The starting design is a nanobody that sits against a largely helical face of its target, a bacterial PIN-family toxin from a toxin-antitoxin system.

Target sequence: MPRSAVVDTSVLVSAFLFPNSVPGRVLALADQGVYALHFSPIILEEFSRSLRNPRLIKTYPYTEESVNQWLDDLHKIGSLFLKPLAELDPVCRDPDDDHVIAAALAVEADTIVTGDKDLLVLAQYQQIRILTARDFLDEIE

Starting nanobody: QVQLQESGGGLVQAGGSLRLSCAASGSSIEDLVVGWYRQAPGKQREFVAISFGRRTEYAGSVKGRFTISRDNAKNTVYLQMNSLEPEDTAVYYCNVIVDKKAYWGQGTQVTVSA

Computed backbone of the complex, before any changes:
């Protein structure tokens, strides 16, 4: 069975800003069909909102149209989970991160790919492994 | 705090149409992820339609019959439901996502009679 992963906002932002980075290569492997990529509407909302940050807009050469186009392309390589997420008992030190775990449970992903230390400190939740983009890339490349 | 108020539900014969409205307060819906879900008695809440950025998606069972839209000036999300079938009978909930949190309305009942 192919690997399956939920990729969180931090990895998506890094892949968008730095396509040749480790996060960018992780997304490229999803486009090649090496693993099944999943994300939730909450993750996409966070991604979009993060890239409206004026500090990032001033620092990096992207526009609102380039973000929209990238999002359109992202939907071609991964799957948007559309069912309502279950509410979990508190899991993460930062409860704002629990939605990532809920999404991974709902799609039955084997992996969460994240740069978030509050998720990474768990290392695993049930059958779901929590990996950095580098560690995940090392496993599937 | 975000509050959502659905309206426009009711009883309609098969083949009919309804337009649901969801008035939001406490946050602008402009640039937000907004959606519609539904729940029939004894079943889990299921996806109907979602809008974010310039993209819309629909459940396969409603595609071509239902249309999600929004009016940012009125801070309102709509669901136009055409060619209604008895299987569309459910409580319909609107949903918005603000700052990583999903907010839900109280729901509006839609009943489609044969």
């Amino acid at each position: 069975m192919p690997r399956s992963a939920v990729v969180d906002t931090s990895v998506l932002v890094s892949a968008f800003l730095f396509p040749n980075s480790v996060p960018g290569r992780v997304l490229a492997l999803a486009d090649q069909g090496v693993y099944a990529l999943h994300f939730s509407p909450i993750i996409l909302e966070e991604f979009s909102r993060s890239l409206r940050n004026p500090r990032l807009i001033k620092t990096y050469p992207y526009t609102e149209e380039s973000v929209n186009q990238w999002l359109d392309d992202l939907h071609k390589i991964g799957s948007l989970f559309l069912k309502p997420l279950a509410e979990l008992d508190p899991v993460c030190r930062d409860p704002d991160d629990d939605h990532v775990i809920a999404a991974a449970l709902a799609v039955e992903a084997d992996t969460i790919v994240t740069g978030d230390k509050d998720l990474l400190v768990l290392a695993q939740y049930q059958q779901i492994r929590i990996l950095t983009a580098r560690d995940f890339l090392d496993e599937i490349e | 705090q975000v509050q959502l108020q659905e309206s426009g539900g009711g009883l309609v014969q098969a083949g009919g149409s309804l337009r649901l409205s969801c008035a939001a307060s406490g946050s602008s819906i402009e640039d937000l992820v907004v959606g519609w879900y539904r729940q029939a008695p004894g079943k889990q809440r299921e996806f109907v339609a979602i809008s974010f950025g310039r993209r819309t998606e629909y459940a396969g069972s409603v595609k071509g019959r239902f249309t999600i839209s929004r009016d940012n000036a009125k801070n309102t999300v709509y669901l136009q439901m055409n060619s209604l079938e008895p299987e569309d009978t459910a409580v319909y909930y609107c949903n918005v996502i603000v700052d990583k949190k999903a907010y839900w309305g109280q729901g509006t009942q839609v009943t489609v009679s044969a």

The binder's three CDR loops meet the target's helices, while its framework residues Tyr37, Arg45, Phe47 and Trp104 rest against the target loop carrying Leu82 and Pro84. Numbering runs sequentially along each chain rather than following an antibody scheme. Every structure and outcome here comes from computer prediction, not from an experiment.

## Candidate 1: V33R + R55L

Binder Val33 lies against target Glu45, and binder Arg55 against target His75. How does V33R + R55L shift predicted binding, if at all?

It shifts sharply downward, and no reliable pose emerges. Arginine may be too long for valine's place, though either edit could be responsible.

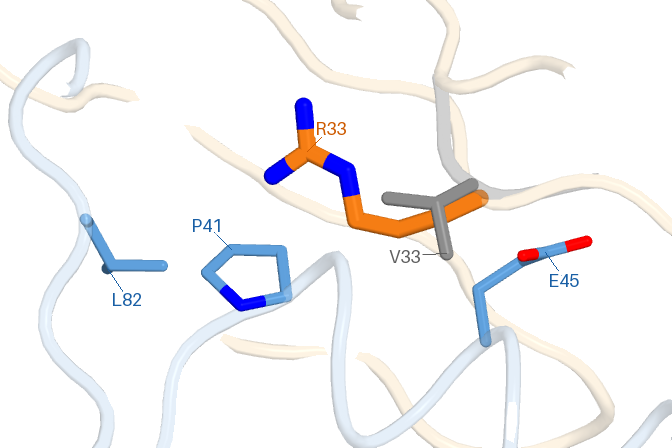
V33R near target Pro41, Glu45 and Leu82, with the old side chain gray, the new one orange and target residues blue. Here and below, any dashes link polar atoms that lie close in one sampled model; only those that persist from model to model count as bonds in the text.

## Candidate 2: R55T + I97V

Besides Arg55, this changes CDR3's Ile97, which contacts target Pro41, Ile42 and Glu45. Does R55T + I97V strengthen the modelled hold?

Yes, and this becomes the running best. Thr55 keeps target His75 and hydrogen-bonds to Asp72, while Val97 retains isoleucine's partners. Binder Val33 and Ile50 now reach target Leu44 and Leu80, suggesting that smaller side chains allow closer seating.

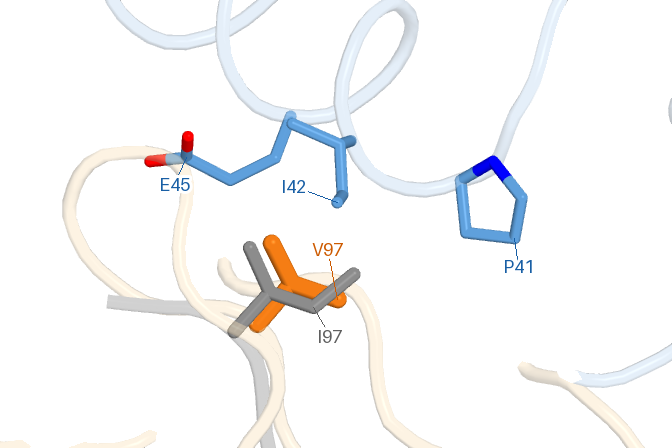
I97V beside target Pro41, Ile42 and Glu45.

## Candidate 3: F52W

CDR2's Phe52 nestles among target Leu44, His75 and Leu80. Is F52W a gain, a loss or a wash?

A large predicted loss. Tryptophan keeps those partners and adds target Leu71, so the contacts don't explain it; the larger ring may fit awkwardly.

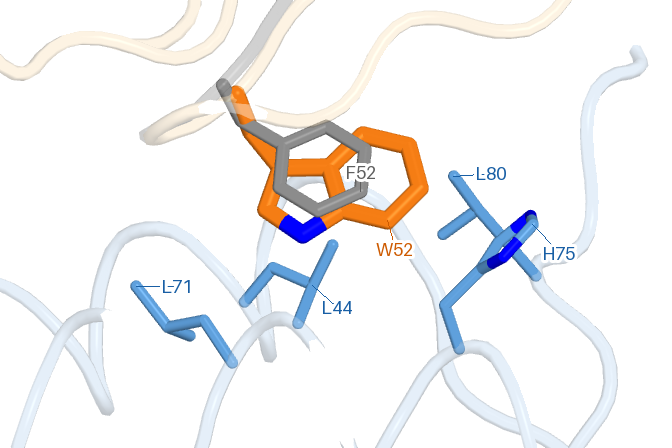
F52W among target Leu44, Leu71, His75 and Leu80.

## Candidate 4: T55R + A102E

Binder Thr55 engages target Asp72 and His75, while Ala102 has no steady partner. Which way does T55R + A102E move predicted binding?

Downward. Arg55 forms a salt bridge with target Asp72, and Glu102 grazes target Pro84 and Leu85. The new contacts with target Leu44 and Leu80 vanish, however, perhaps because arginine undoes the closer seating.

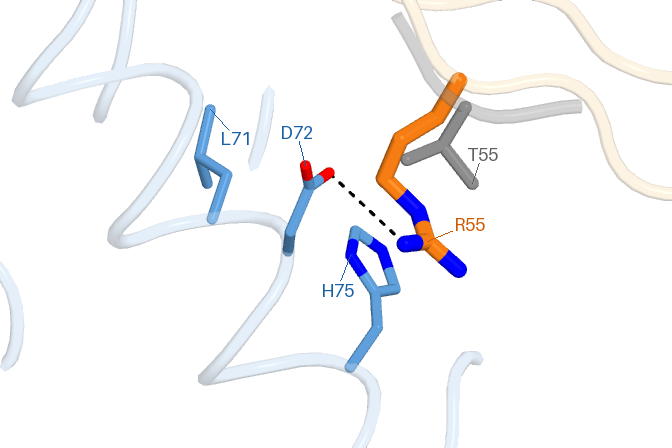
T55R beside target Leu71, Asp72 and His75.

## Candidate 5: D31P + K100L

Binder Asp31 and Lys100 form salt bridges with target Arg52 and Glu46, respectively. Does D31P + K100L tighten the computed grip?

No, it weakens. Pro31 makes no lasting contact, and Leu100 keeps lysine's neighbors but cannot pair charges. Both bridges disappear and binder Val33 loses contacts, any of which could contribute.

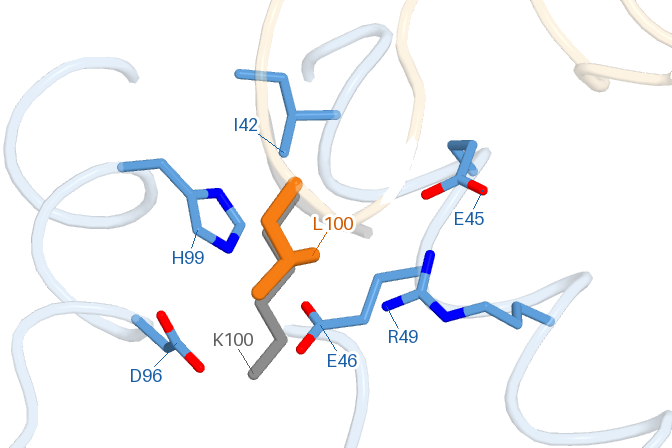
K100L near target Ile42, Glu46 and Asp96.

## Candidate 6: R54K + T55K

Binder Arg54 forms salt bridges with target Glu65 and Asp72, and neighboring Thr55 hydrogen-bonds to that same aspartate. Gain, loss or wash for R54K + T55K?

A heavy predicted loss, with no dependable pose. Positive charge alone apparently does not satisfy this acidic patch.

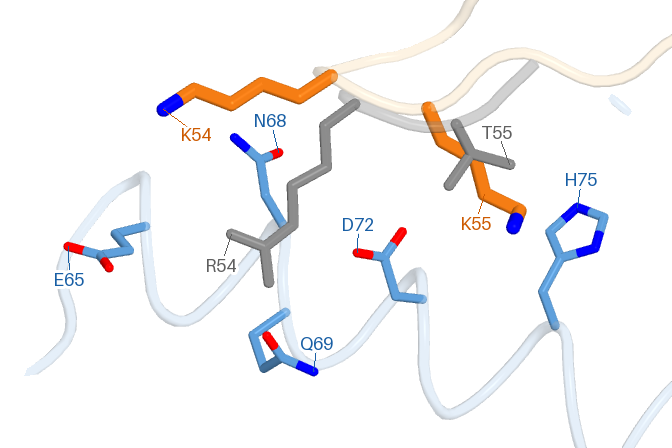
R54K + T55K facing target Glu65, Asn68, Asp72 and His75.

## Candidate 7: T55P

Binder Thr55 offers target Asp72 a hydroxyl and leans on His75. How does predicted binding respond to T55P?

It falls. Proline touches target Leu71, Asp72 and His75 but cannot donate a hydrogen bond. That missing bond, or a stiffened loop, probably explains the decline.

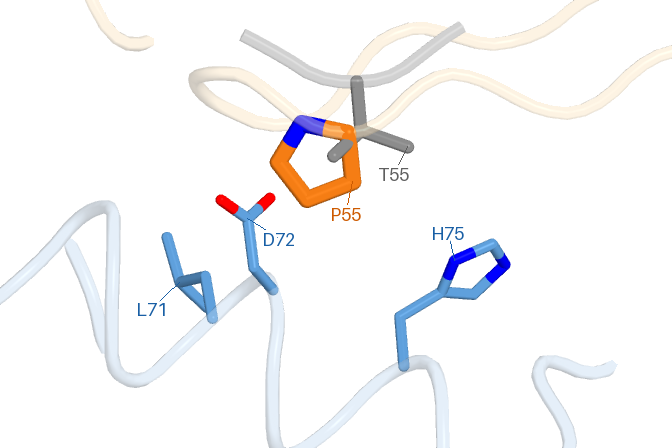
T55P against target Leu71, Asp72 and His75.

## Candidate 8: L32Y + D99I

Binder Leu32 brushes target Glu45, and Asp99 pairs with target Arg49. Does L32Y + D99I strengthen modelled binding?

No, it gets much weaker. Tyr32 rests on target Glu45, while Ile99 bonds to that glutamate through backbone and touches Arg49. The lost salt bridge is a plausible cost, but tyrosine may share the blame.

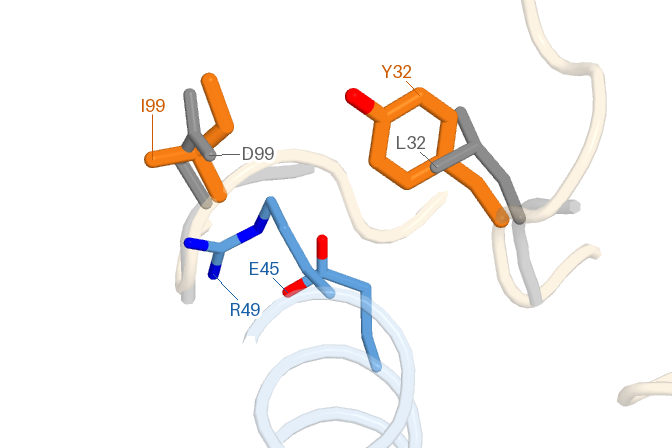
L32Y + D99I near target Glu45 and Arg49.

## Candidate 9: R54Y + E57Q

Beyond its salt bridges, binder Arg54 contacts target Asn68 and Gln69; Glu57 hydrogen-bonds to target His75 and touches Leu82. Is R54Y + E57Q a gain, a loss or a wash?

A large computed loss. Tyr54 lies on target Glu65 and Asn68 without arginine's polar bonds, and Gln57 keeps target His75 but loses Leu82. Either change might be costly.

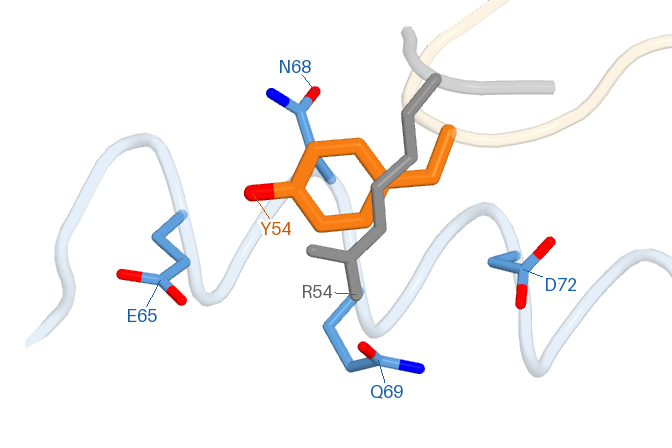
R54Y near target Glu65, Asn68, Gln69 and Asp72.

## Candidate 10: L32I

CDR1's Leu32 only skims target Glu45. Does L32I shift predicted binding at all?

It shifts far downward. Ile32 has no steady partner, binder Asp31 loses its bridge to target Arg52, and binder Val33 leaves target Leu44. Branching next to the backbone may reshape the loop.

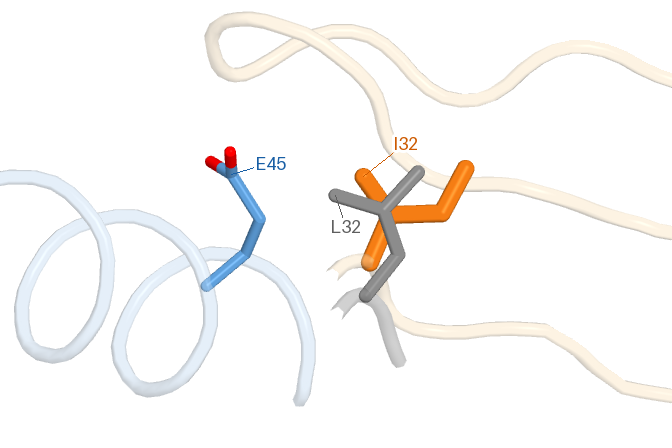
L32I near target Glu45.

## Candidate 11: A102Q

CDR3's Ala102 makes no regular contact with the target. Does A102Q improve the modelled hold?

Yes, giving a new running best. Glutamine reaches target Ile42, probably extending the packed surface without adding charge.

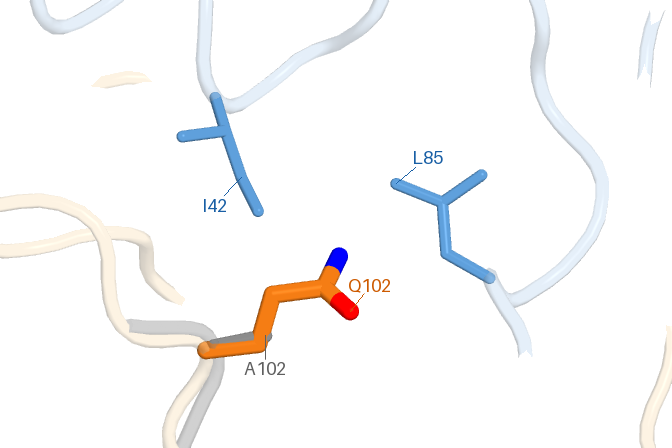
A102Q near target Ile42 and Leu85.

## Candidate 12: R54G + T55R

Binder Arg54 and Thr55 both engage target Asp72. Gain, loss or wash for R54G + T55R?

A predicted loss. Gly54 holds nothing, while Arg55 bridges to target Asp72 and touches Leu71. The pose shifts and binder Asp31 leaves target Arg52, so moving the arginine along seems to unsettle distant contacts.

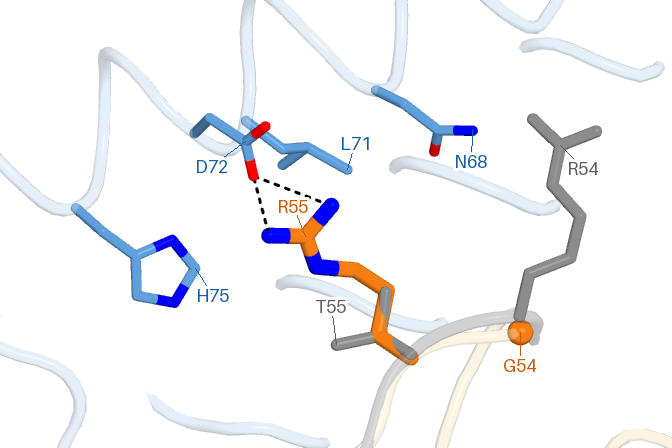
R54G + T55R near target Asn68, Leu71, Asp72 and His75, with the old binder laid onto the new pose.

## Candidate 13: D31Y + R54D

Binder Asp31 pairs with target Arg52 but sits near the like-charged Glu64; Arg54 bridges to target Glu65 and Asp72. Where does D31Y + R54D take predicted binding?

Upward, making this the running best. Tyr31 lies against target Arg52 and Glu64, while Asp54 touches only target Asn68. Added ring packing and relief of repulsion may outweigh the lost bridges, though neither edit is tested alone.

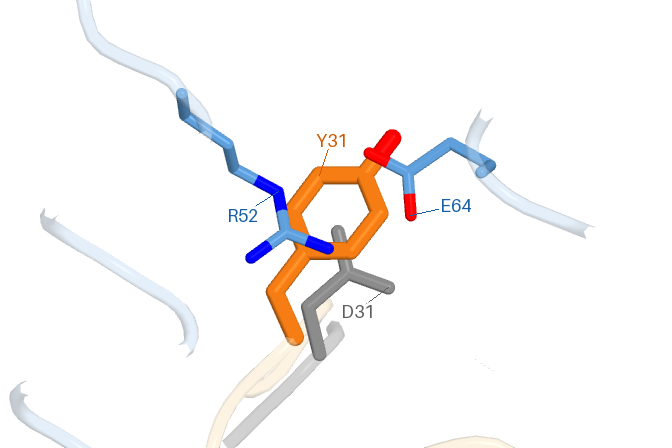
D31Y against target Arg52 and Glu64.

## Candidate 14: Y31L + V97F

Binder Tyr31 spans target Arg52 and Glu64, and Val97 meets target Pro41, Ile42 and Glu45. Does Y31L + V97F strengthen computed binding?

No, it weakens greatly. Leu31 loses target Glu64, Phe97 loses target Glu45, and binder Gln102 leaves target Ile42. Phenylalanine may crowd CDR3, leucine may cover too little, or both.

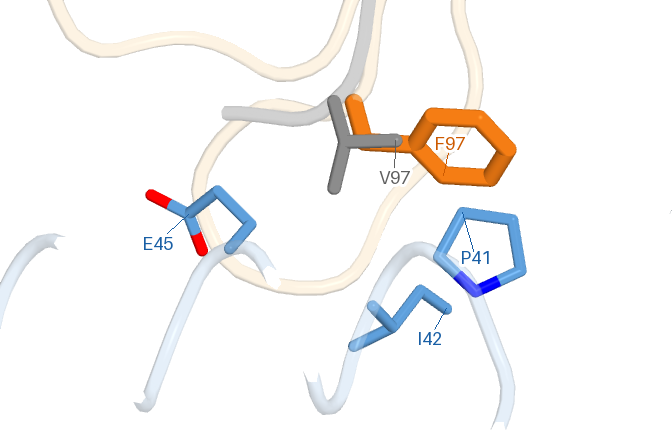
V97F beside target Pro41, Ile42 and Glu45.

## Candidate 15: Y31S + T55I

Binder Tyr31 covers target Arg52 and Glu64, while Thr55 bonds to target Asp72. Is Y31S + T55I a gain, a loss or a wash?

A steep predicted loss. Ser31 hydrogen-bonds to target Arg52, and Ile55 touches target Leu71 and His75 without bonding to Asp72. Neighboring hydrophobic contacts also drop away, suggesting looser seating.

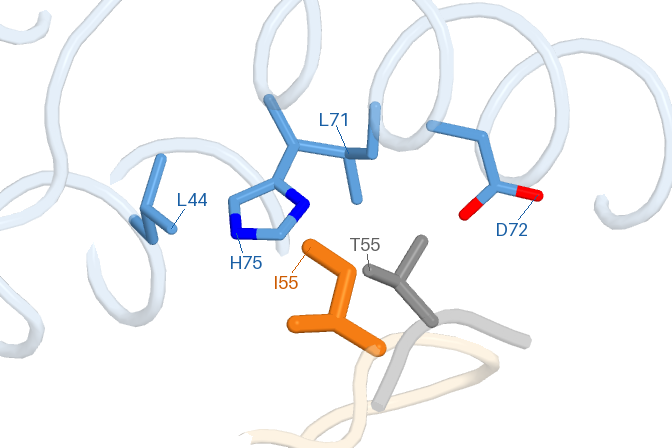
T55I near target Leu44, Leu71, Asp72 and His75.

## Candidate 16: Y31F + L32F

Binder Tyr31 rests on target Arg52 and Glu64, and Leu32 grazes target Glu45 and Arg49. How does Y31F + L32F shift predicted binding?

It stays about level, so the running best stands. Phe31 loses steady contact while Phe32 meets target Glu45, Ser48 and Leu71, possibly an even trade.

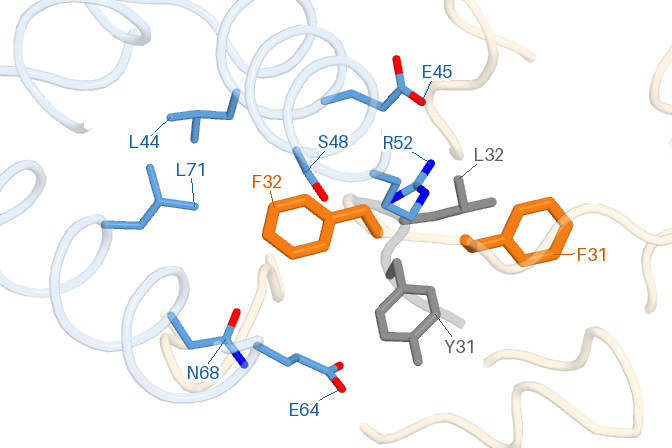
Y31F + L32F near target Glu45, Ser48, Arg52, Glu64 and Leu71.

## What the target favors

The overall best is candidate 13, which carries D31Y + R54D + R55T + I97V + A102Q. It has a confidently modelled interface and is predicted to bind far better than the start.

Final sequence: QVQLQESGGGLVQAGGSLRLSCAASGSSIEYLVVGWYRQAPGKQREFVAISFGDTTEYAGSVKGRFTISRDNAKNTVYLQMNSLEPEDTAVYYCNVVVDKKQYWGQGTQVTVSA

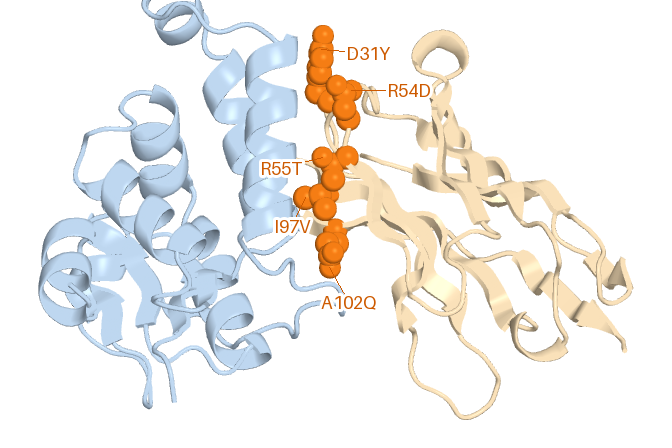
The final complex, with the target pale blue, the binder pale orange and side chains that differ from the start as orange spheres.

The predictions favor a snug hydrophobic center: binder Val33, Ile50, Phe52 and Val97 against target Pro41, Ile42, Leu44 and Leu80, with framework aromatics on target Leu82 and Pro84. Around it, they favor tyrosine at binder position 31, a small hydrogen-bond donor at 55 and glutamine at 102. The best design also keeps binder Glu57, Asp99 and Lys100 facing target His75, Arg49 and Glu46, while the salt bridges at binder position 54 appear dispensable.

The predictions argue against tryptophan at binder position 52, isoleucine at 32 and proline at 55. Less certainly, since these edits come in pairs, they discourage bulk at 33 or 97, long or purely hydrophobic side chains at 55, and removing the charges at 99 and 100.